# Shaping an antibody interface against the DnaJ J domain

The target was the J domain of chaperone protein DnaJ from Zymomonas mobilis subsp. mobilis.

Target sequence: DYYSLLEVERTADDKTIKTSYRRLAMRYHPDRNPGDSDAEERFKAISEAYDCLKDPQKRAAYDRYG

Starting antibody Fv, with heavy (H:) and light (L:) chains each numbered sequentially: VH: QVQLQESGPGLVKPSETLSLTCTVSGGSVDDGRSYWGWIRQPPGKGLEWIGSIFFHRYTKYNPSLKSRVTISVDTSKNQFSLKMNSMTAADTAVYYCARLRLFIDKISGRLARLAADYWGQGTLVTVSS VL: QSALTQPPSVSGAPGQRVAISCTGSSANIGAGNYVHWYQQLPRTAPKLLIYGNSNRPSGVPDRFSGSQSGTSASLVITGLQPEDEADYFCQSRDSSQKAAVFGTGTKVTVL

Predicted starting complex, target first:
């Protein structure tokens, strides 16, 4: 699920989610991992999770329906 | 402690499809950190990576097998599976499921590649008429 | 399939040192890809022994060590013990095939 992908609890506040996203995004960023398809996949997955959880409406829908 | 267990038929007829399932306990197939993979070993021979799946959707396959292999995840059962079409006698092997992880080289800060840190017991699959 | 070459066998007496080479190419070890090592005891599944060239997982004795230089890697066992009799495989990633590749395997015999 998106919370485990971002390494945060399901009850995490926006600041905690953003802080974890920034740390993980830097770790897997294409500039730091050129040509690495495994890092690329992780970066995409992390970005998808954050795009959902940073938006209160999308987050509420995700928590209800998955 | 993550544990992995293969299940499926031990005998497959030539040209038929192999289906194997790996049941994961002590962890989640959807944990966002692990790659779930299949590796095989023909009797008396070495190890061959078949493929892996990350986050129930990102698959990679051994180029020599890619045309006949599918790996998938069932998150509700905490399982991942291997389907391999068009089996021949050359595919007779012990099939292992495994958890693979990326790790960070603490000195350089770079990502190391996938290492298989947990393996199932293996299941022998014989292809015979 | 495999691009990494290992000697088919090595042997040593208890207490001795043995070394296992893992020779690759510029497409794998020489591309800066890390090497992992697995121990496979008779009739069992492989077990991760060394990861990231030289790191030991918890529970692996310090008599096992790994190193990498150029296009090759080495696993060294010091103080060889009877329970070390097993097959040993190296593994890396091949950048040209974008796939995991294993070594040919080395049988260690304890005399």
């Amino acid at each position: 699920d998106y919370y485990s992908l971002l390494e945060v609890e399901r009850t995490a506040d926006d600041k905690t989610i953003k802080t974890s996203y920034r740390r993980l995004a830097m770790r897997y960023h294409p500039d730091r991992n050129p040509g690495d398809s495994d890092a690329e996949e992780r970066f995409k997955a992390i970005s998808e999770a954050y795009d959902c959880l940073k938006d209160p409406q999308k987050r509420a829908a995700y928590d209800r329906y998955g | 402690q993550v544990q992995l267990q293969e299940s499926g038929p031990g005998l497959v007829k030539p040209s038929e499809t192999l289906s194997l399932t790996c049941t994961v306990s002590g962890g989640s197939v959807d944990d966002g950190r692990s790659y779930w993979g299949w590796i095989r070993q023909p009797p008396g021979k070495g190890l061959e990576w078949i493929g892996s799946i990350f986050f129930h959707r990102y698959t990679k396959y051994n180029p020599s097998l890619k045309s006949r292999v599918t790996i998938s995840v069932d998150t509700s059962k905490n399982q991942f599976s291997l389907k391999m079409n068009s089996m021949t006698a050359a595919d007779t092997a012990v099939y292992y499921c495994a958890r693979l992880r990326l790790f960070i080289d603490k000195i350089s800060g770079r990502l190391a590649r996938l290492a298989a840190d947990y393996w199932g017991q293996g299941t022998l699959v014989t292809v015979s008429s | 399939q495999s691009a990494l070459t290992q000697p088919p066998s090595v042997s040593g007496a208890p207490g001795q040192r043995v070394a296992i080479s893992c020779t690759g190419s510029s497409a794998n070890i020489g591309a800066g890809n890390y090497v992992h090592w697995y121990q496979q005891l008779p009739r069992t599944a492989p077990k991760l022994l060394i990861y990231g060239n030289s790191n030991r997982p918890s529970g692996v004795p310090d008599r096992f060590s790994g190193s990498q230089s150029g296009t090759s890697a080495s696993l060294v066992i010091t103080g060889l013990q009877p329970e070390d009799e097993a097959d040993y495989f190296c593994q890396s990633r091949d950048s040209s095939q974008k796939a995991a590749v294993f070594g040919t395997g080395t049988k260690v015999t304890v005399l």

All structures and binding effects described here were computed, and none was measured.

## The heavy-chain loops

The first mutant combined D to L at position H:30, R to T at H:33 and I to Y at H:104, and was predicted to bind far better than the starting design. H:L30 kept a backbone hydrogen bond with target D1, H:T33 gave up the salt bridge to target E7, and H:Y104 lay against target R27 as isoleucine had. Nearby, the H:G32 backbone gained a hydrogen bond to target S4, while H:F54 and H:F55 reached target A45. The loops may have settled more snugly, though no single swap could be credited. This mutant became the incumbent, the design to build on and compare against.

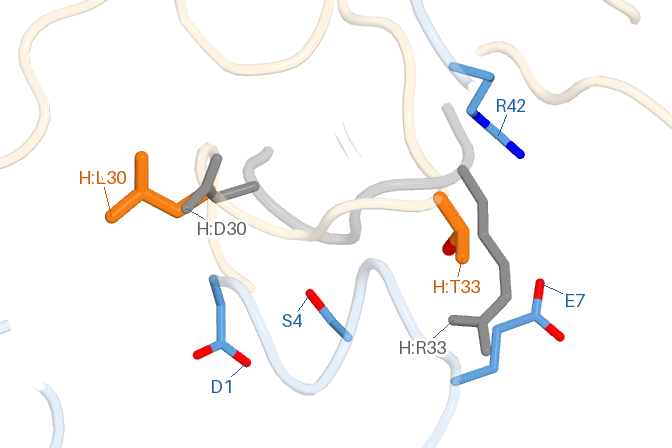
R to T at H:33 and D to L at H:30 near target D1, S4, E7 and R42, with old side chains gray, new ones orange and target residues blue. In every panel, a dashed line is a polar contact in that particular model; the description keeps to bonds found in a majority of the models.

For H to R at position H:56, the computed call was better binding. Neither residue made a lasting contact with the target, so the contacts did not explain the gain. The swap was carried forward.

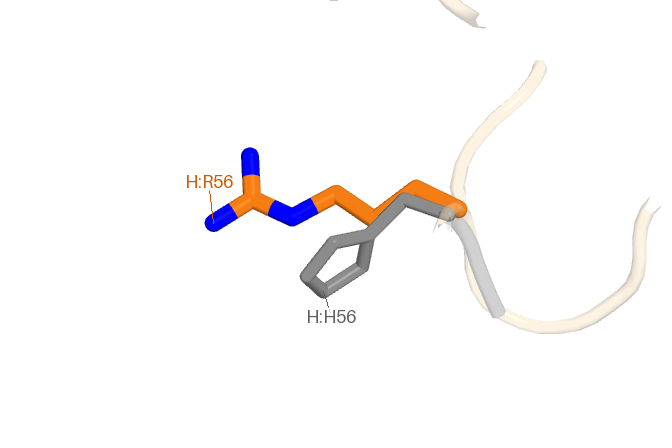
H to R at H:56, with no target residue close enough to draw.

Following F to D at position H:55, Y to F at H:104 and L to Y at H:111, binding was expected to be far worse than the incumbent's. H:F55 had rested on target Y2, L5 and A45, whereas aspartate only grazed L5 and A45. H:F104 lost hold of target R27, although H:Y111 reached it. A charge facing a nonpolar patch was a plausible cost, but was not tested alone. The incumbent stayed.

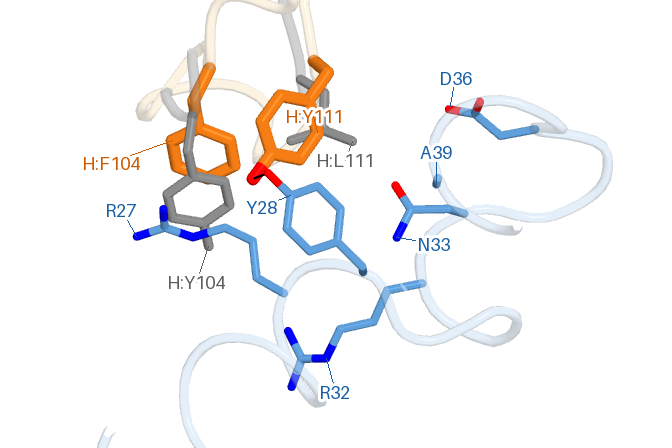
L to Y at H:111 and Y to F at H:104, near target R27, Y28 and N33.

Modeled next were Y to F at position H:35 and K to S at H:60, which appeared to impair binding severely. In the incumbent, H:Y35 hydrogen-bonded to target R42, and H:K60 formed salt bridges with target D38 and E41. The mutant could not be placed reliably on the target, perhaps because it lacked both the tyrosine hydroxyl and the lysine charge.

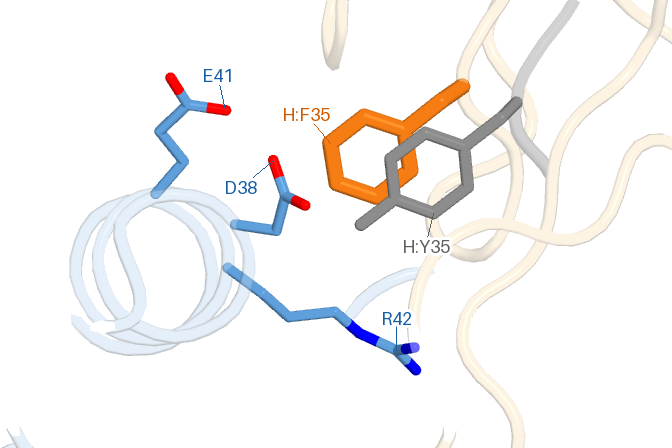
Y to F at H:35, with target D38, E41 and R42.

The variant with R to N at position H:57 was predicted to be less able to bind. The short, neutral asparagine lost the salt bridge to target E48. Neighboring H:R56 took over that pairing, but the bond from H:Y35 to target R42 disappeared, suggesting that the same charge supplied from another position was an imperfect substitute.

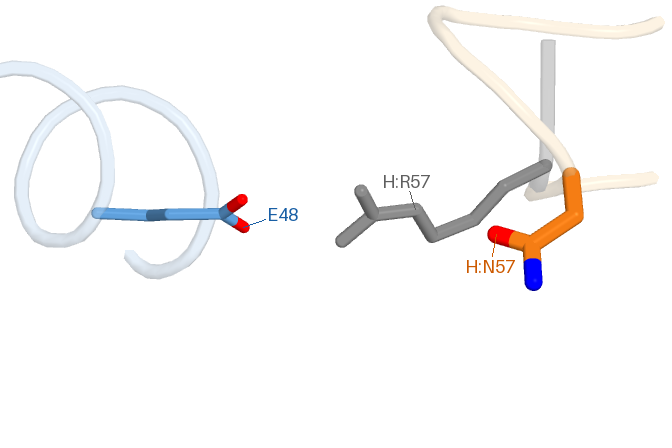
R to N at H:57, beside target E48.

Swapping F to L at position H:54 and F to P at H:55 made predicted binding far worse. The rings had together covered target Y2, L5, E41, R42 and A45, and no dependable bound arrangement emerged without them. Leucine offers less surface and proline constrains the backbone, so either could have contributed.

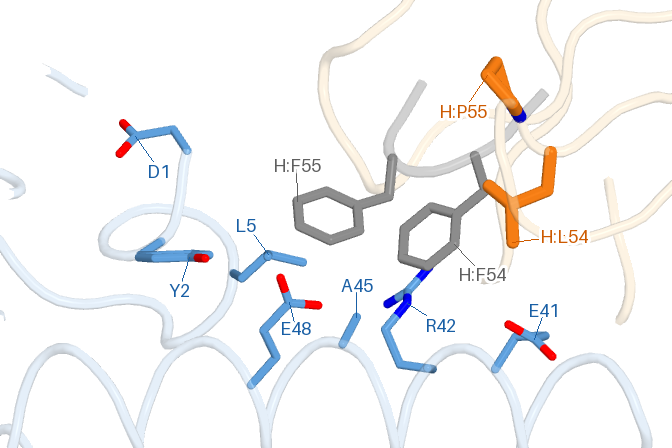
F to L at H:54 and F to P at H:55, facing target Y2, L5, E41, R42 and A45.

For L to D at position H:30, T to R at H:33 and R to G at H:113, the computed call was far worse binding. The mutant restored the starting residues in CDR-H1 while removing the arginine that paired with target D36 and D38. Its placement was too uncertain to reveal new contacts or apportion the loss, and the incumbent stood.

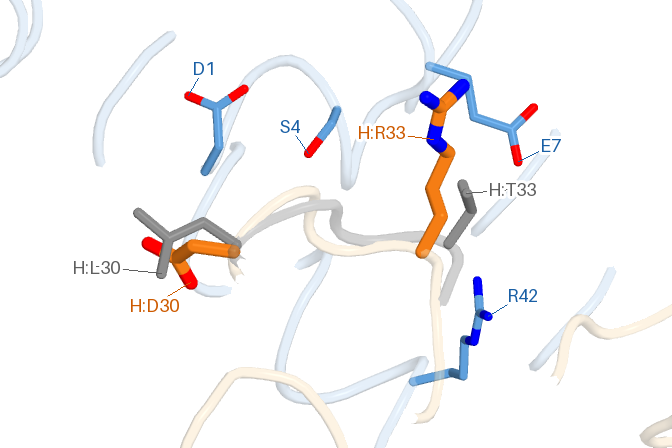
T to R at H:33 and L to D at H:30, overlaid on the earlier design's pose near target D1, S4, E7 and R42.

## CDR-L3 and its heavy-chain partners

Following R to G at position H:113 and K to S at L:98, the target was expected to be bound better than by the incumbent. Glycine surrendered the salt bridges to target D36 and D38, but L:S98 hydrogen-bonded to target S37, where lysine had made no lasting contact. H:L111 also gained contact with target N33 and A39, and H:F54 with target L5. Smaller side chains may have allowed a closer fit. Both swaps entered the incumbent, showing that H:R113 was dispensable in this setting.

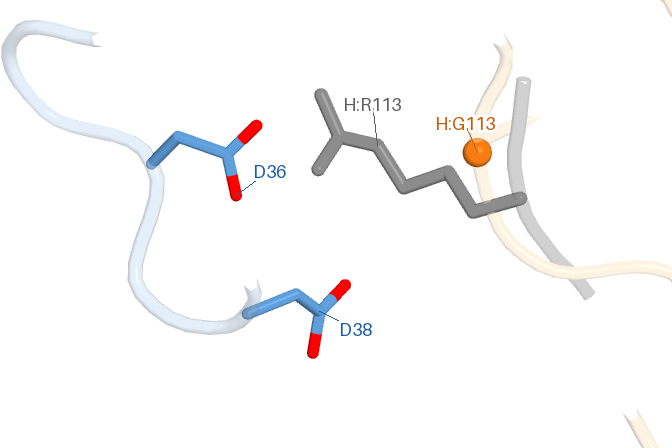
R to G at H:113, near target D36 and D38.

The next model carried G to Q at position H:32, T to N at H:33 and S to N at L:98, and predicted binding fell sharply. L:N98 preserved the bond to target S37, and both new heavy-chain residues hydrogen-bonded to target R42. However, H:L30 lost its backbone bond to target D1, and H:F54 and H:F55 left target A45. The new bonds apparently did not repay the disturbance around them.

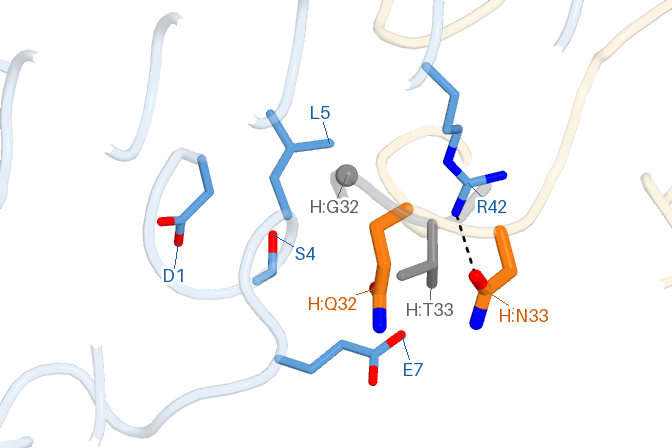
G to Q at H:32 and T to N at H:33, among target D1, S4, L5, E7 and R42.

The variant with R to H at position L:93 was predicted to be far less able to bind. Arginine had formed a salt bridge with target D38; histidine, shorter and mostly uncharged, found no stable partner. The bond from H:Y35 to target R42 also vanished, along with some nonpolar packing. Because this swap came alone, it pointed directly to L:R93 as an anchor.

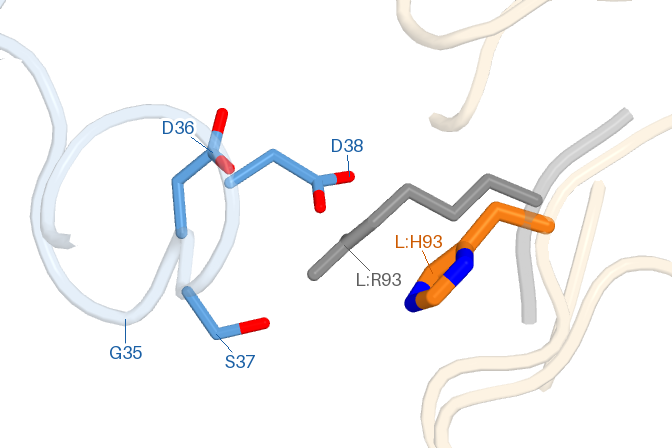
R to H at L:93, beside target G35, D36, S37 and D38.

Together, F to V at position H:55, K to S at H:60 and R to Y at L:93 made modeled binding far worse. The swaps removed a ring that touched target Y2, L5, A45 and E48, as well as the positive charges facing target D38 and E41. No trustworthy complex emerged, consistent with losing nonpolar and electrostatic support at once.

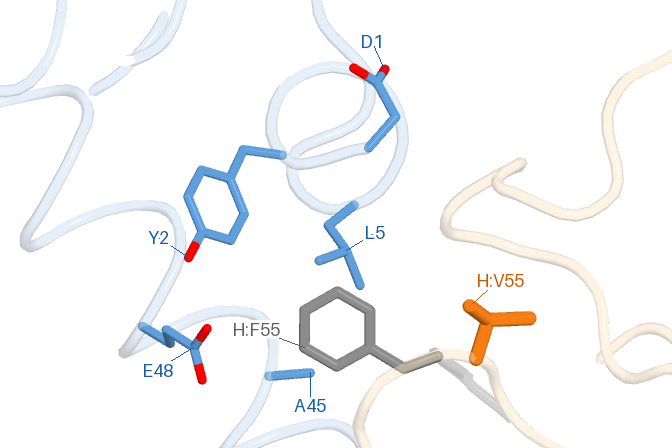
F to V at H:55, overlaid on the earlier design's pose near target Y2, L5, A45 and E48.

## CDR-H1 and CDR-H3

For G to S at position H:32, S to D at H:34 and F to L at H:103, the computed call was far worse binding. Of the old residues, only H:G32 had steadily engaged the target, through its backbone bond to S4. The mutant's position on the target was unresolved. A change in loop shape was possible, but the contacts could not establish it.

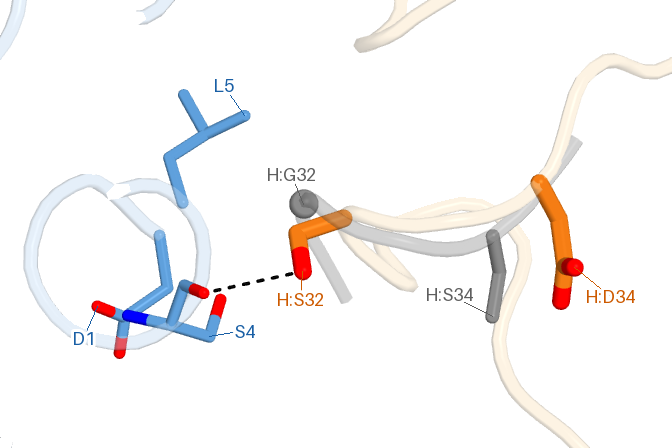
G to S at H:32 and S to D at H:34, near target D1, S4 and L5.

Following D to F at position H:31 and G to D at H:32, binding was expected to fall far below the incumbent's. H:F31 leaned on target S4, which aspartate had only brushed. H:D32 bonded to the backbone of target D1 and touched L5, replacing glycine's bond to S4. Every mutant replacing H:G32 fared badly, suggesting a need for its small size or flexibility, although none changed it alone.

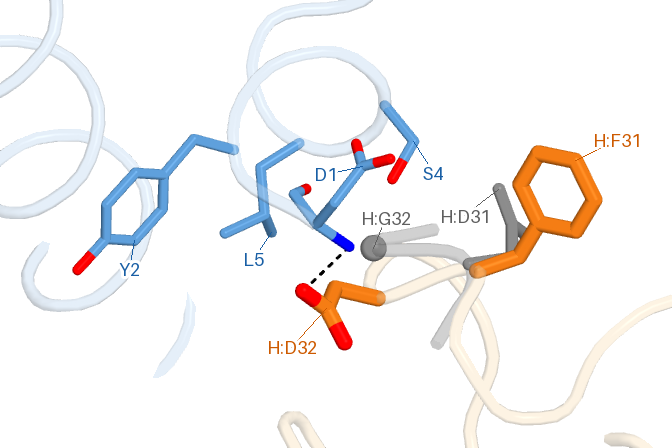
G to D at H:32 and D to F at H:31, with target D1, Y2, S4 and L5.

Modeled in the next case were T to H at position H:33 and L to F at H:111, which appeared to weaken binding greatly. Histidine stayed against target E7 and added hydrogen bonds to S4 and R42. H:F111 met the same target residues as leucine, while H:F54 slipped off target L5. These contacts did not account for so large a loss.

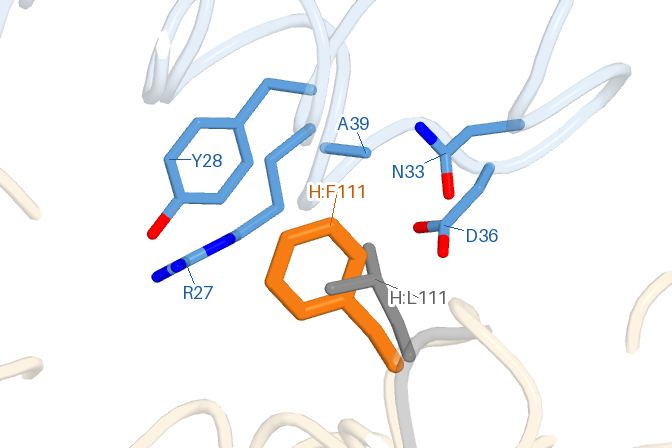
L to F at H:111, against target R27, Y28, N33 and A39.

## Beside target E41 and S37

The variant with Y to F at position H:58 was predicted to be about as able to bind as the incumbent. Either ring rested against target E41, suggesting that the hydroxyl added little. H:F54 lost contact with target L5 here too, without evident cost. The incumbent kept its tyrosine.

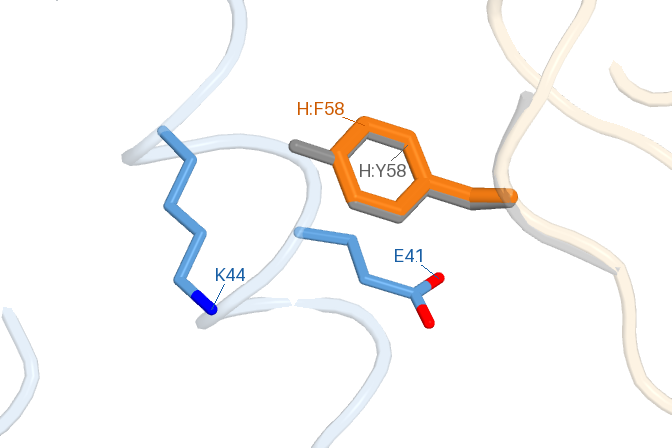
Y to F at H:58, beside target E41 and K44.

Swapping S to D at both positions L:95 and L:98 made predicted binding far worse. Position L:95 had no stable target contact before or after, and L:D98 retained the hydrogen bond to target S37. However, L:R93 lost its salt bridge with target D38. The added carboxylates may have repelled this acidic stretch of the target or diverted the arginine.

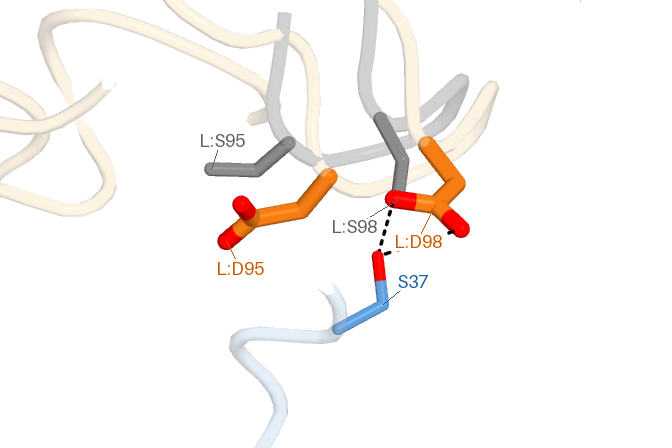
S to D at L:98 and L:95, near target S37.

## The whole interface

The best design overall carried H:L30, H:T33, H:R56, H:Y104, H:G113 and L:S98. Its interface was modeled with confidence, and it was predicted to bind far better than the starting design.

Final sequence: VH: QVQLQESGPGLVKPSETLSLTCTVSGGSVLDGTSYWGWIRQPPGKGLEWIGSIFFRRYTKYNPSLKSRVTISVDTSKNQFSLKMNSMTAADTAVYYCARLRLFYDKISGRLAGLAADYWGQGTLVTVSS VL: QSALTQPPSVSGAPGQRVAISCTGSSANIGAGNYVHWYQQLPRTAPKLLIYGNSNRPSGVPDRFSGSQSGTSASLVITGLQPEDEADYFCQSRDSSQSAAVFGTGTKVTVL

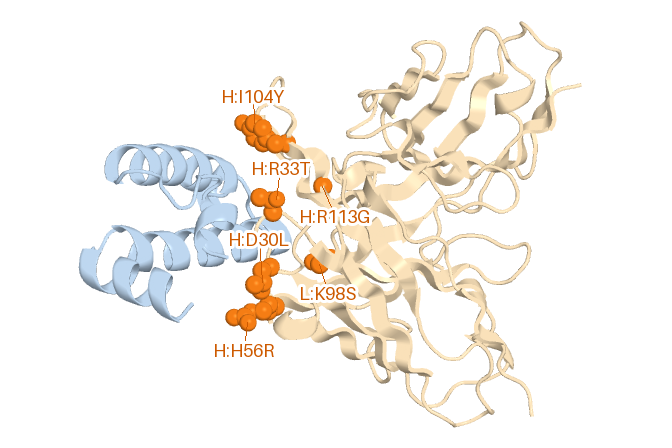
The final complex, with the target pale blue, the binder pale orange and side chains that differ from the start as orange spheres.

The predictions favored long, positive side chains facing the target's acidic helix. Single swaps supported L:R93 opposite target D38 and H:R57 opposite target E48. Support for H:K60 at target D38 and E41, and for H:Y35 at target R42, came only from combined swaps. Not every salt bridge was needed: those from H:33 and H:113 were shed in improved mutants.

They also favored phenylalanines at H:54 and H:55 over target Y2, L5 and A45, and tyrosine at H:104 with leucine at H:111 around target R27 and Y28, again on evidence from combinations. Either tyrosine or phenylalanine served at H:58. Small residues suited H:32 and H:33, near target S4 and E7, as did serine at L:98 beside target S37.

The changes to avoid, by these predictions, were added negative charge in CDR-L3, loss of the anchoring charges or CDR-H2 rings, and extra bulk at H:32 and H:33, even when it brought new hydrogen bonds.